The target is D,D-heptose 1,7-bisphosphate phosphatase from Verrucomicrobiota.

Target sequence: MTKRAVFFDRDDTLIDNVPYLGDPEKVVLAEGARESLARLKAAGFLLFLVSNQSGVGRGWIRPDEVSAVNQAIVNRLGAPFFSKIYLSFAAPDDDPWGDRKPSPLLLWRASHEFGVALDRSFFVGDRIADVLCGRNAGCRTILLAAKEPKKEALRARRWAQSLADHIAPSLRAATDWILERVNRA

Starting binder, a nanobody (both chains are numbered sequentially): EVQLVESGGGLVQPGGSLRLSCAASGFPADNSYYIGWVRRAPGKGEELVAHLNPKTGDTSYADSVKGRFTISADISKNTAYLQMNSLRVEDTAVYYCARANKYDYGSGSYTAYWGQGTLVTVSS

This is the structural model for those sequences.
């Protein structure tokens, strides 16, 4: 397969993080999100959102609330950038073999459904689960380090930094790095 | 560097046996982890075949393989195995080994690693 993709985490990557976000009015796009997605789409990438939404598995938010939030993201972006949005509703301490990141299953599903060459694709996210998910699927990985992690997450951040192919301080920087690889290929 | 490498795949006739291995390297010295085998058949998607907690010995198997497949581990060799007996054509798939470390509340995630896969073809 010859198609290339960029897979994005949702929270603290494309939008500001609101724990268990169920209210579409609280959606705030991350700085540079629209511009970065537009640049990548213009370069011929398929774009995907891949998100762990454990609030559903815990019973704290409903699937239709997640859909409303995701629709609000699409509306605020102002264009149909994503080929598909992949979600896991599993609780964080559920079976690790399901579709919750860092499992590569959702990326494998995208590869099958859209003909994506995962070894020519990228995963952008801010957490160890994102870096491991991309790595497990054979993607190049970009750790988005736009925000300082909480103290209890410092070990996981250092771990993600040691595994990621690139560390970017912003979506613009991550996009620049990706586009440089296209031009060199 | 952390790696999982599957081996032991190949072509086998129906009714035959294969033993898959999953060699782990670069992991911290820690026996608090879970091992799983997942397979992907052409056009059929993903199936969790078997999983094991090496510390407790607890195992689980997909209904499709119960009584025919056995998951095991040699902690001293940092290696997991899948013994596959009475193989059928529908067992044809790429078999992936996965290792999930204990859930880490600091990161809010399992730190799970997956191998590259090994192809098993069951054909006359």
């Amino acid at each position: 397969m010859t198609k290339r993709a960029v897979f994005f985490d949702r929270d603290d990557t494309l939008i500001d993080n609101v724990p268990y976000l169920g209210d579409p009015e609280k959606v705030v796009l991350a700085e540079g999100a629209r511009e970065s997605l537009a640049r990548l789409k213009a370069a011929g990438f398929l774009l995907f959102l891949v998100s762990n939404q454990s609030g559903v598995g815990r019973g704290w938010i409903r699937p239709d609330e997640v859909s409303a939030v995701n629709q609000a993201i699409v509306n605020r972006l102002g264009a149909p950038f994503f080929s598909k949005i992949y979600l896991s509703f599993a609780a964080p301490d559920d079976d690790p073999w399901g579709d919750r990141k860092p499992s590569p299953l959702l990326l494998w599903r995208a590869s099958h459904e859209f003909g994506v060459a995962l070894d020519r694709s990228f995963f952008v996210g801010d957490r160890i689960a994102d870096v491991l998910c991309g790595r497990n699927a054979g993607c190049r990985t970009i750790l988005l380090a736009a925000k300082e992690p909480k103290k209890e997450a410092l070990r996981a951040r250092r771990w993600a930094q040691s595994l990621a192919d690139h560390i970017a301080p912003s979506l613009r920087a991550a996009t620049d790095w990706i586009l440089e690889r296209v031009n060199r290929a | 560097e952390v790696q999982l490498v599957e081996s032991g795949g190949g072509l086998v006739q129906p009714g035959g046996s294969l033993r898959l291995s999953c060699a782990a390297s670069g992991f911290p010295a820690d026996n608090s982890y879970y091992i799983g085998w997942v397979r992907r058949a052409p056009g059929k998607g993903e199936e969790l075949v078997a999983h094991l907690n090496p510390k407790t010995g607890d195992t689980s198997y997909a209904d499709s393989v119960k009584g025919r497949f056995t998951i095991s581990a040699d902690i001293s060799k940092n290696t997991a195995y899948l013994q596959m007996n009475s193989l059928r054509v529908e067992d044809t798939a790429v078999y992936y080994c996965a290792r999930a470390n204990k859930y880490d509340y600091g990161s809010g995630s399992y730190t799970a690693y997956w191998g590259q896969g090994t192809l098993v073809t069951v054909s006359s």

Every structure and change in binding described here is a computed prediction, not a measurement.

## Mutant 1: G106Q

Binder Gly106 lies in the CDR3 loop, its contacts unknown because the starting design cannot be placed reliably on the target. Does G106Q weaken the predicted interaction?

Result: Yes, it does. The placement stays uncertain, so no contact explains the decline.

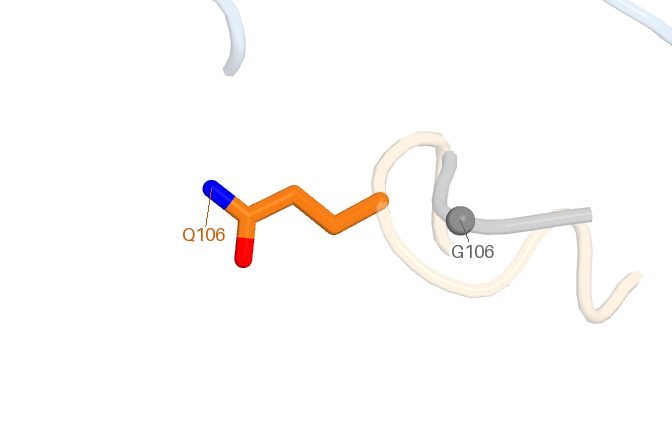
G106Q, with the old binder overlaid on the new pose: the old residue is gray and the new one orange, while target residues, blue in close-ups, are too distant to appear. In every panel, a dashed line is a polar contact in that particular model; the discussion ignores those that don't recur across predictions.

## Mutant 2: H51Y and G106H

Binder His51, in CDR2, also has no reliable contacts. Is the H51Y/G106H mutant predicted to bind more strongly than the start?

Result: No, it appears to bind more weakly. The pose is still unresolved, and neither swap can be singled out.

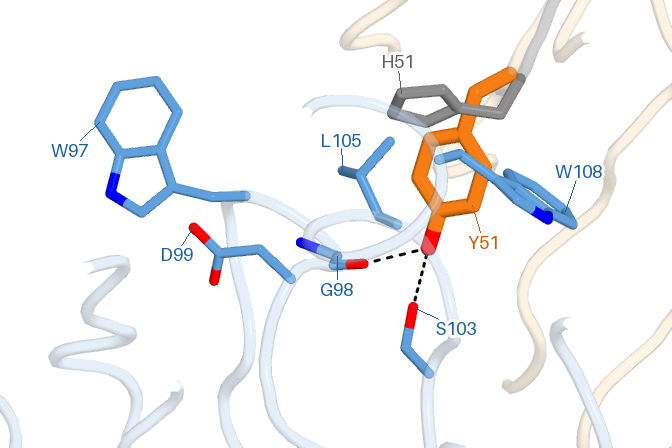
H51Y near target Trp97, Leu105 and Trp108, with the old binder overlaid.

## Mutant 3: S107D and Y113N

Binder Ser107 and Tyr113 sit in CDR3, their partners unknown. True or false: S107D with Y113N changes predicted binding very little.

Result: False; modelled binding improves greatly, making this the best design so far. A defined pose emerges, with binder Asp107 against target Pro92 and binder Asn113 hydrogen-bonded to target Arg135. Either swap, or both, could be responsible.

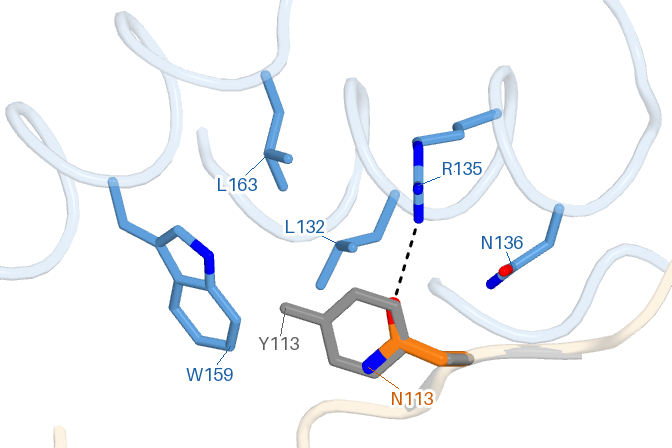
Y113N among target Leu132, Arg135, Asn136 and Trp159.

## Mutant 4: Y34R

Binder Tyr34, in CDR1, rests on target Trp97. Does Y34R push predicted affinity up or down?

Result: Up, and the swap joins S107D and Y113N. Arginine also lies against target Trp97, though binder Asn113 loses its hydrogen bond to target Arg135. A positive charge beside an aromatic ring can be favorable, but the contacts alone do not explain the gain.

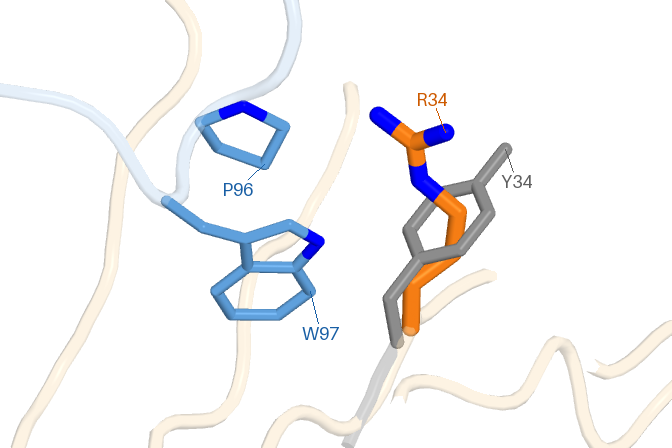
Y34R beside target Pro96 and Trp97.

## Mutant 5: T111W

Binder Thr111, in CDR3, sits against target Leu132 and Trp159. Does T111W weaken the modelled interaction?

Result: Yes, it weakens it. The tryptophan only grazes target Pro102 and Leu132, and binder Glu1 loses its salt bridge to target Arg135. The rigid double ring is probably too large for this hydrophobic patch.

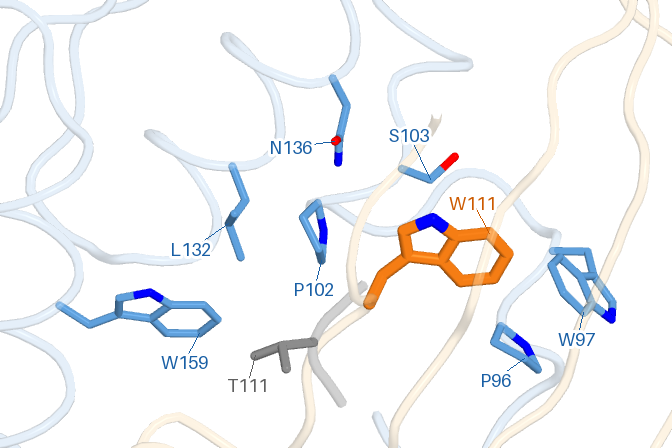
T111W with target Pro102, Leu132 and Trp159.

## Mutant 6: G106Y and Y110N

In the binder's CDR3, Gly106 brushes target Glu152 and Tyr110 leans on target Pro96. Is the G106Y/Y110N mutant predicted to bind more strongly?

Result: No, it appears to bind far more weakly, and no dependable pose remains. Losing the ring against proline, losing glycine's flexibility, or both could be the cause.

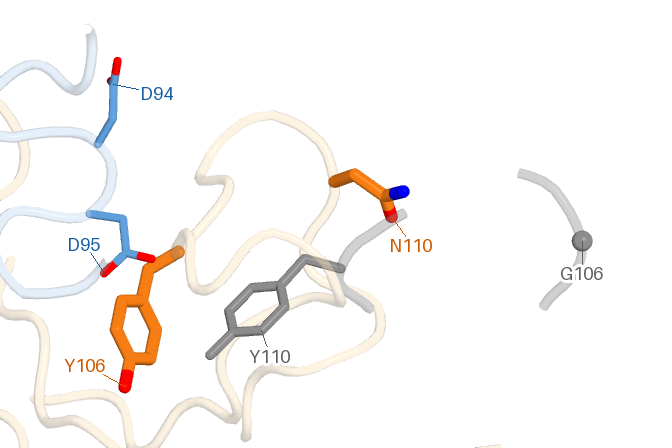
Y110N and G106Y with target Asp94 and Asp95, the old binder overlaid.

## Mutant 7: R34I and D107H

Binder Arg34 lies against target Trp97, while binder Asp107 now just reaches target Arg127. True or false: R34I with D107H changes predicted binding very little.

Result: False; computed binding deteriorates sharply. Isoleucine still meets target Trp97, and histidine skims target Arg58 and Pro92. Removing either charge may matter, but their effects cannot be separated here.

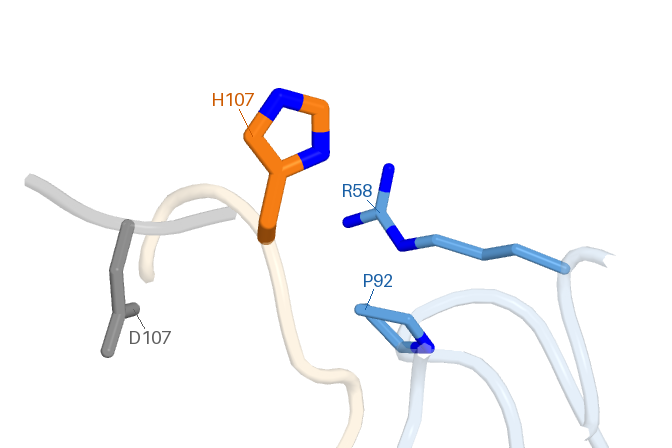
D107H near target Arg58 and Pro92, with the old binder overlaid.

## Mutant 8: D107S

Binder Asp107, in marginal contact with target Arg127, returns to serine. Does D107S move predicted affinity up or down?

Result: Down. Serine makes only glancing contact with target Arg58 and Pro92. This single swap suggests that aspartate contributes in its own right, perhaps because its negative charge suits the nearby target arginines.

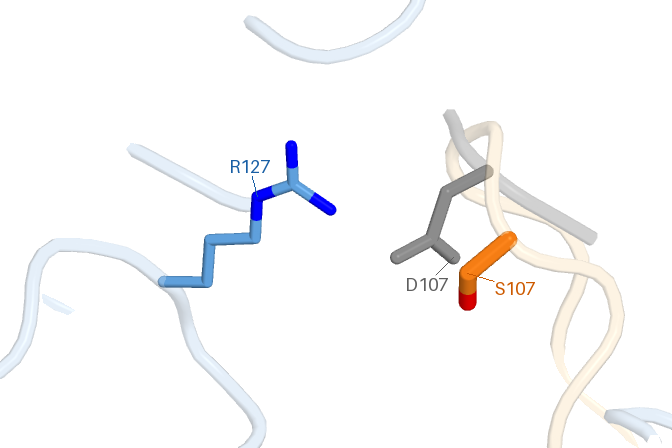
D107S beside target Arg127.

## Mutant 9: Y110R

Binder Tyr110 rests on target Pro96. Does Y110R weaken the predicted interaction?

Result: Yes, it does. Arginine forms a salt bridge with target Asp93, and binder Asp107 gains contact with target Ala156. However, binder Val2 loses its backbone hydrogen bond to target Arg135, and binder Ala100 and Thr111 lose their packing against target Trp97 and Trp159, respectively. The new charge pair apparently cannot repay these losses.

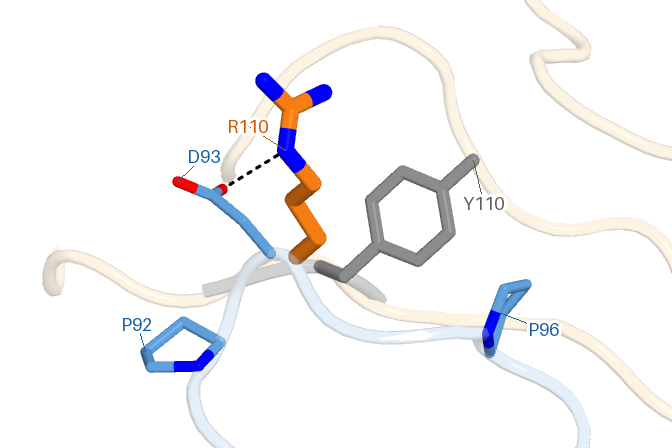
Y110R with target Pro92, Asp93 and Pro96.

## Mutant 10: R34F

Binder Arg34 contacts the ring of target Trp97. Is the R34F mutant predicted to bind more strongly?

Result: No, it appears to bind much more weakly and can no longer be placed with confidence. Since tyrosine also trails arginine, an aromatic ring seems a poor fit here, despite the neighboring tryptophan.

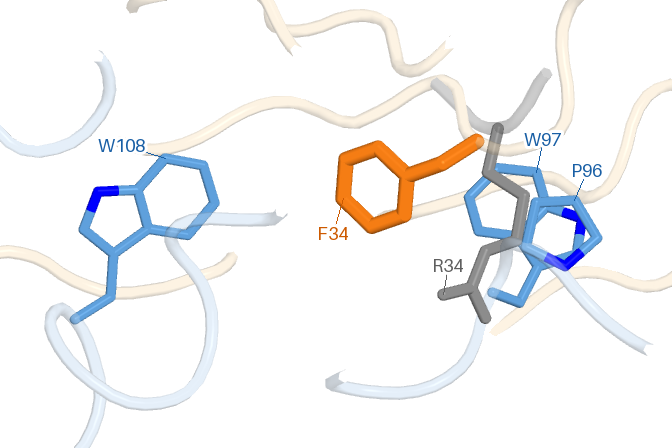
R34F near target Pro96, Trp97 and Trp108, with the old binder overlaid.

## Mutant 11: R34E and G106D

Binder Arg34 sits on target Trp97, and binder Gly106 grazes target Glu152. True or false: compared with the best design so far, R34E with G106D changes predicted binding very little.

Result: True, and neither swap is kept. Glutamate only brushes target Trp97, as aspartate does target Arg127. Binder Tyr103 gains contact with target Trp159, while target Arg135 trades its salt bridge with binder Glu1 for a hydrogen bond with binder Asn113. Positive charge at binder position 34 thus seems dispensable in this pairing, although one swap could be masking the other's cost.

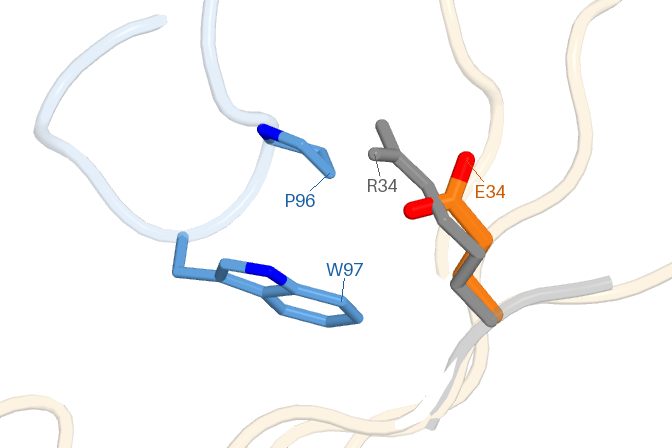
R34E beside target Pro96 and Trp97.

## Mutant 12: T111L

Binder Thr111 touches target Leu132 and Trp159. Would you expect T111L to push affinity up or down?

Result: Up, by prediction, and the swap is carried forward. Leucine keeps both contacts and adds target Pro102 and Ile128. It probably fills this nonpolar patch better than the small, polar threonine, without tryptophan's bulk.

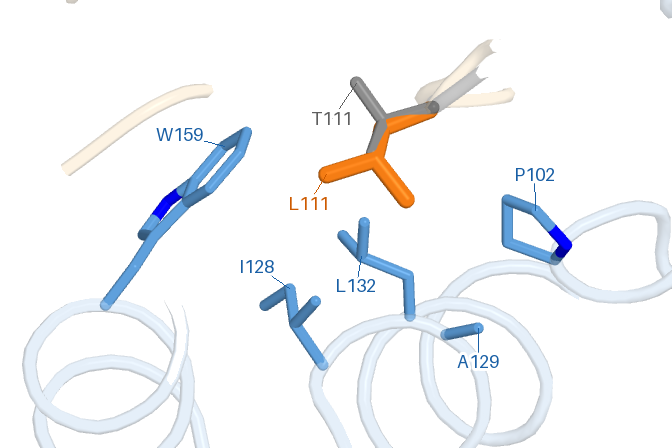
T111L among target Pro102, Ile128, Leu132 and Trp159.

## Mutant 13: Y105L

Binder Tyr105, in CDR3, lies across target Ile128, Ala153 and Ala156. Does Y105L weaken the modelled interaction?

Result: No, it is essentially unaffected, and tyrosine stays. Leucine has only light contact with target Glu152, Ala153 and Ala156, so the ring's closer packing may add little.

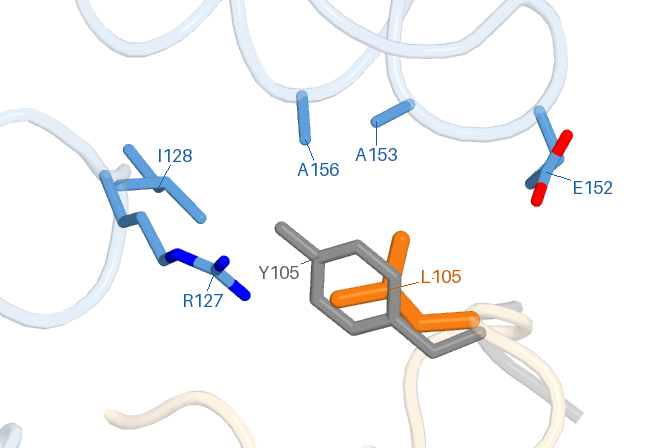
Y105L with target Ile128, Glu152, Ala153 and Ala156.

## Mutant 14: A112V

Binder Ala112, in CDR3, makes a backbone hydrogen bond to target Asn136. Is the A112V mutant predicted to bind more strongly?

Result: No, it appears to bind far more weakly. Valine keeps the bond and reaches target Pro102, but binder Leu111 loses its contact with that proline. The branched side chain may crowd its neighbor out of position.

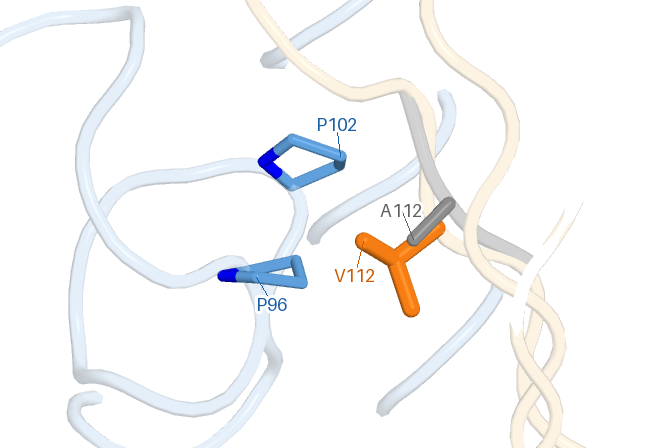
A112V beside target Pro96 and Pro102.

## Mutant 15: S109I and Y110V

In the binder's CDR3, Ser109 skims target Pro92 and Tyr110 rests on target Pro96. True or false: S109I with Y110V changes predicted binding very little.

Result: False; modelled binding falls steeply. Valine still meets target Pro96, but isoleucine finds no consistent partner. Binder Tyr103 loses its hydrogen bond and packing with target Ala156, and binder Asp107 slips off target Pro92. Adjacent side chains that branch close to the backbone may distort the loop, though neither can be blamed alone.

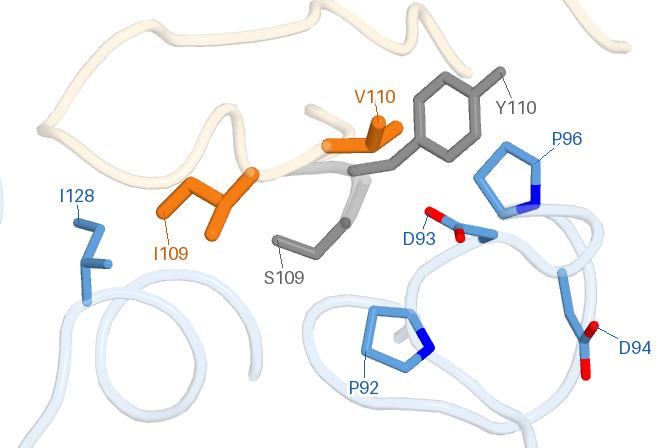
S109I and Y110V near target Pro92, Asp93 and Pro96.

## Mutant 16: S109W

Binder Ser109 only just reaches target Pro92. Does S109W send predicted affinity up or down?

Result: Down, by a wide margin. Tryptophan settles against target Pro92, while binder Asp107 loses that contact and binder Tyr105 shifts from target Ile128 to target Arg155. Making room for the large ring probably rearranges CDR3.

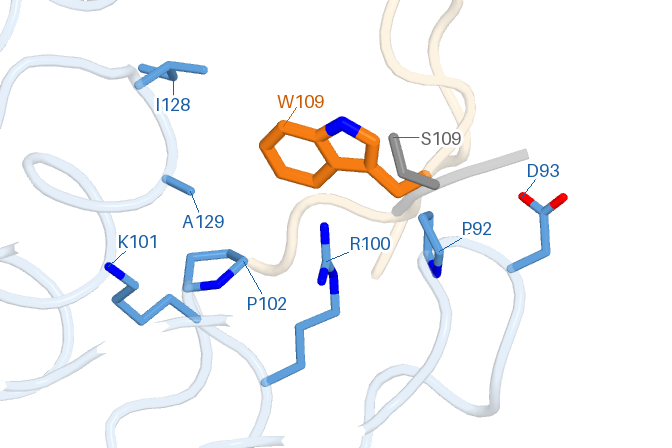
S109W among target Pro92, Pro102 and Ile128.

## Mutant 17: Y103D and A112V

Binder Tyr103, in CDR3, lies against target Ala156 and Trp159 and hydrogen-bonds to the former's backbone. Binder Ala112 has its backbone bond to target Asn136. Does Y103D with A112V weaken the predicted interaction?

Result: Yes, greatly. Valine keeps the backbone bond, but aspartate merely grazes target Trp159. Binder Tyr105 moves from target Ile128 to Arg155 and Trp159, binder Asp107 leaves target Pro92 for a salt bridge with target Arg127, and binder Val2 loses its bond to target Arg135. Because A112V is very costly alone, the effect of Y103D remains unclear.

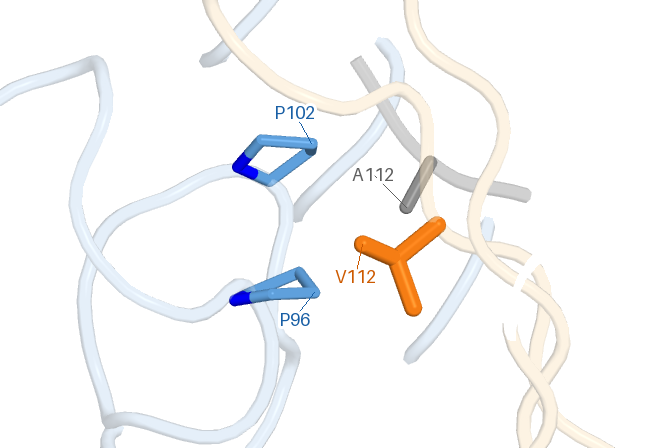
The A112V swap of this pair, with target Pro96 and Pro102.

## Mutant 18: A98F

Binder Ala98, at the base of CDR3, touches target Trp97. Is the A98F mutant predicted to bind more strongly?

Result: No, it appears to bind far more weakly. The phenylalanine and binder Trp114 now both meet target Trp97, while binder Arg34 loses that contact and Trp114 leaves target Leu105. The space around the target's tryptophan probably has no room for another ring.

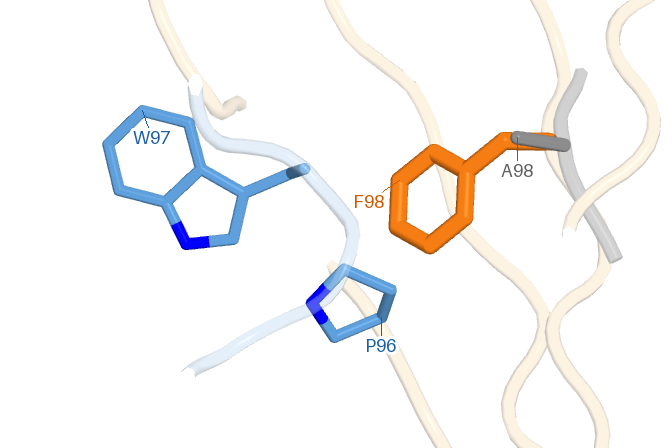
A98F beside target Pro96 and Trp97.

## What does this target want from a binder?

The best design overall is mutant 12, carrying Y34R, S107D, T111L and Y113N. It is predicted to bind far better than the start, with moderate confidence in its interface.

Final sequence: EVQLVESGGGLVQPGGSLRLSCAASGFPADNSYRIGWVRRAPGKGEELVAHLNPKTGDTSYADSVKGRFTISADISKNTAYLQMNSLRVEDTAVYYCARANKYDYGDGSYLANWGQGTLVTVSS

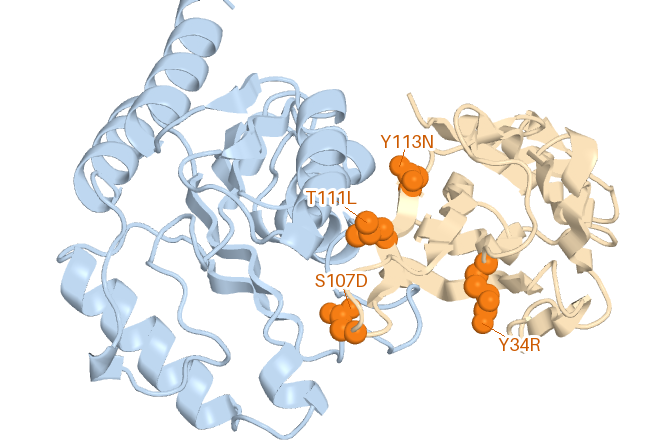
The final complex, with the target pale blue, the binder pale orange and the side chains that differ from the start as orange spheres.

The predictions favor a binder that surrounds target Trp97, here with Arg34, Leu48, His51, Ala98 and Ala100, and covers target Pro102, Ile128, Leu132 and Trp159 with a medium-sized hydrophobic side chain. On the binder, that means leucine over threonine or tryptophan at 111, and arginine over an aromatic ring at 34. Aspartate is preferred to serine at 107, near target Pro92 and Arg127, and tyrosine to arginine at 110, against target Pro96. Binder position 105 tolerates leucine, while Tyr103 and Asn113 are never tested alone.

The modelled framework adds contacts that no swap tests directly. Binder Glu1 and Glu46 form salt bridges with target Arg135 and Arg109, respectively, and binder Arg40, Tyr96 and Trp114 gather around target Trp108.

The predictions favor keeping binder Ala98, Ser109 and Ala112 small. Each single swap that enlarges one of them makes a contact at a neighboring residue's expense and sharply lowers predicted binding.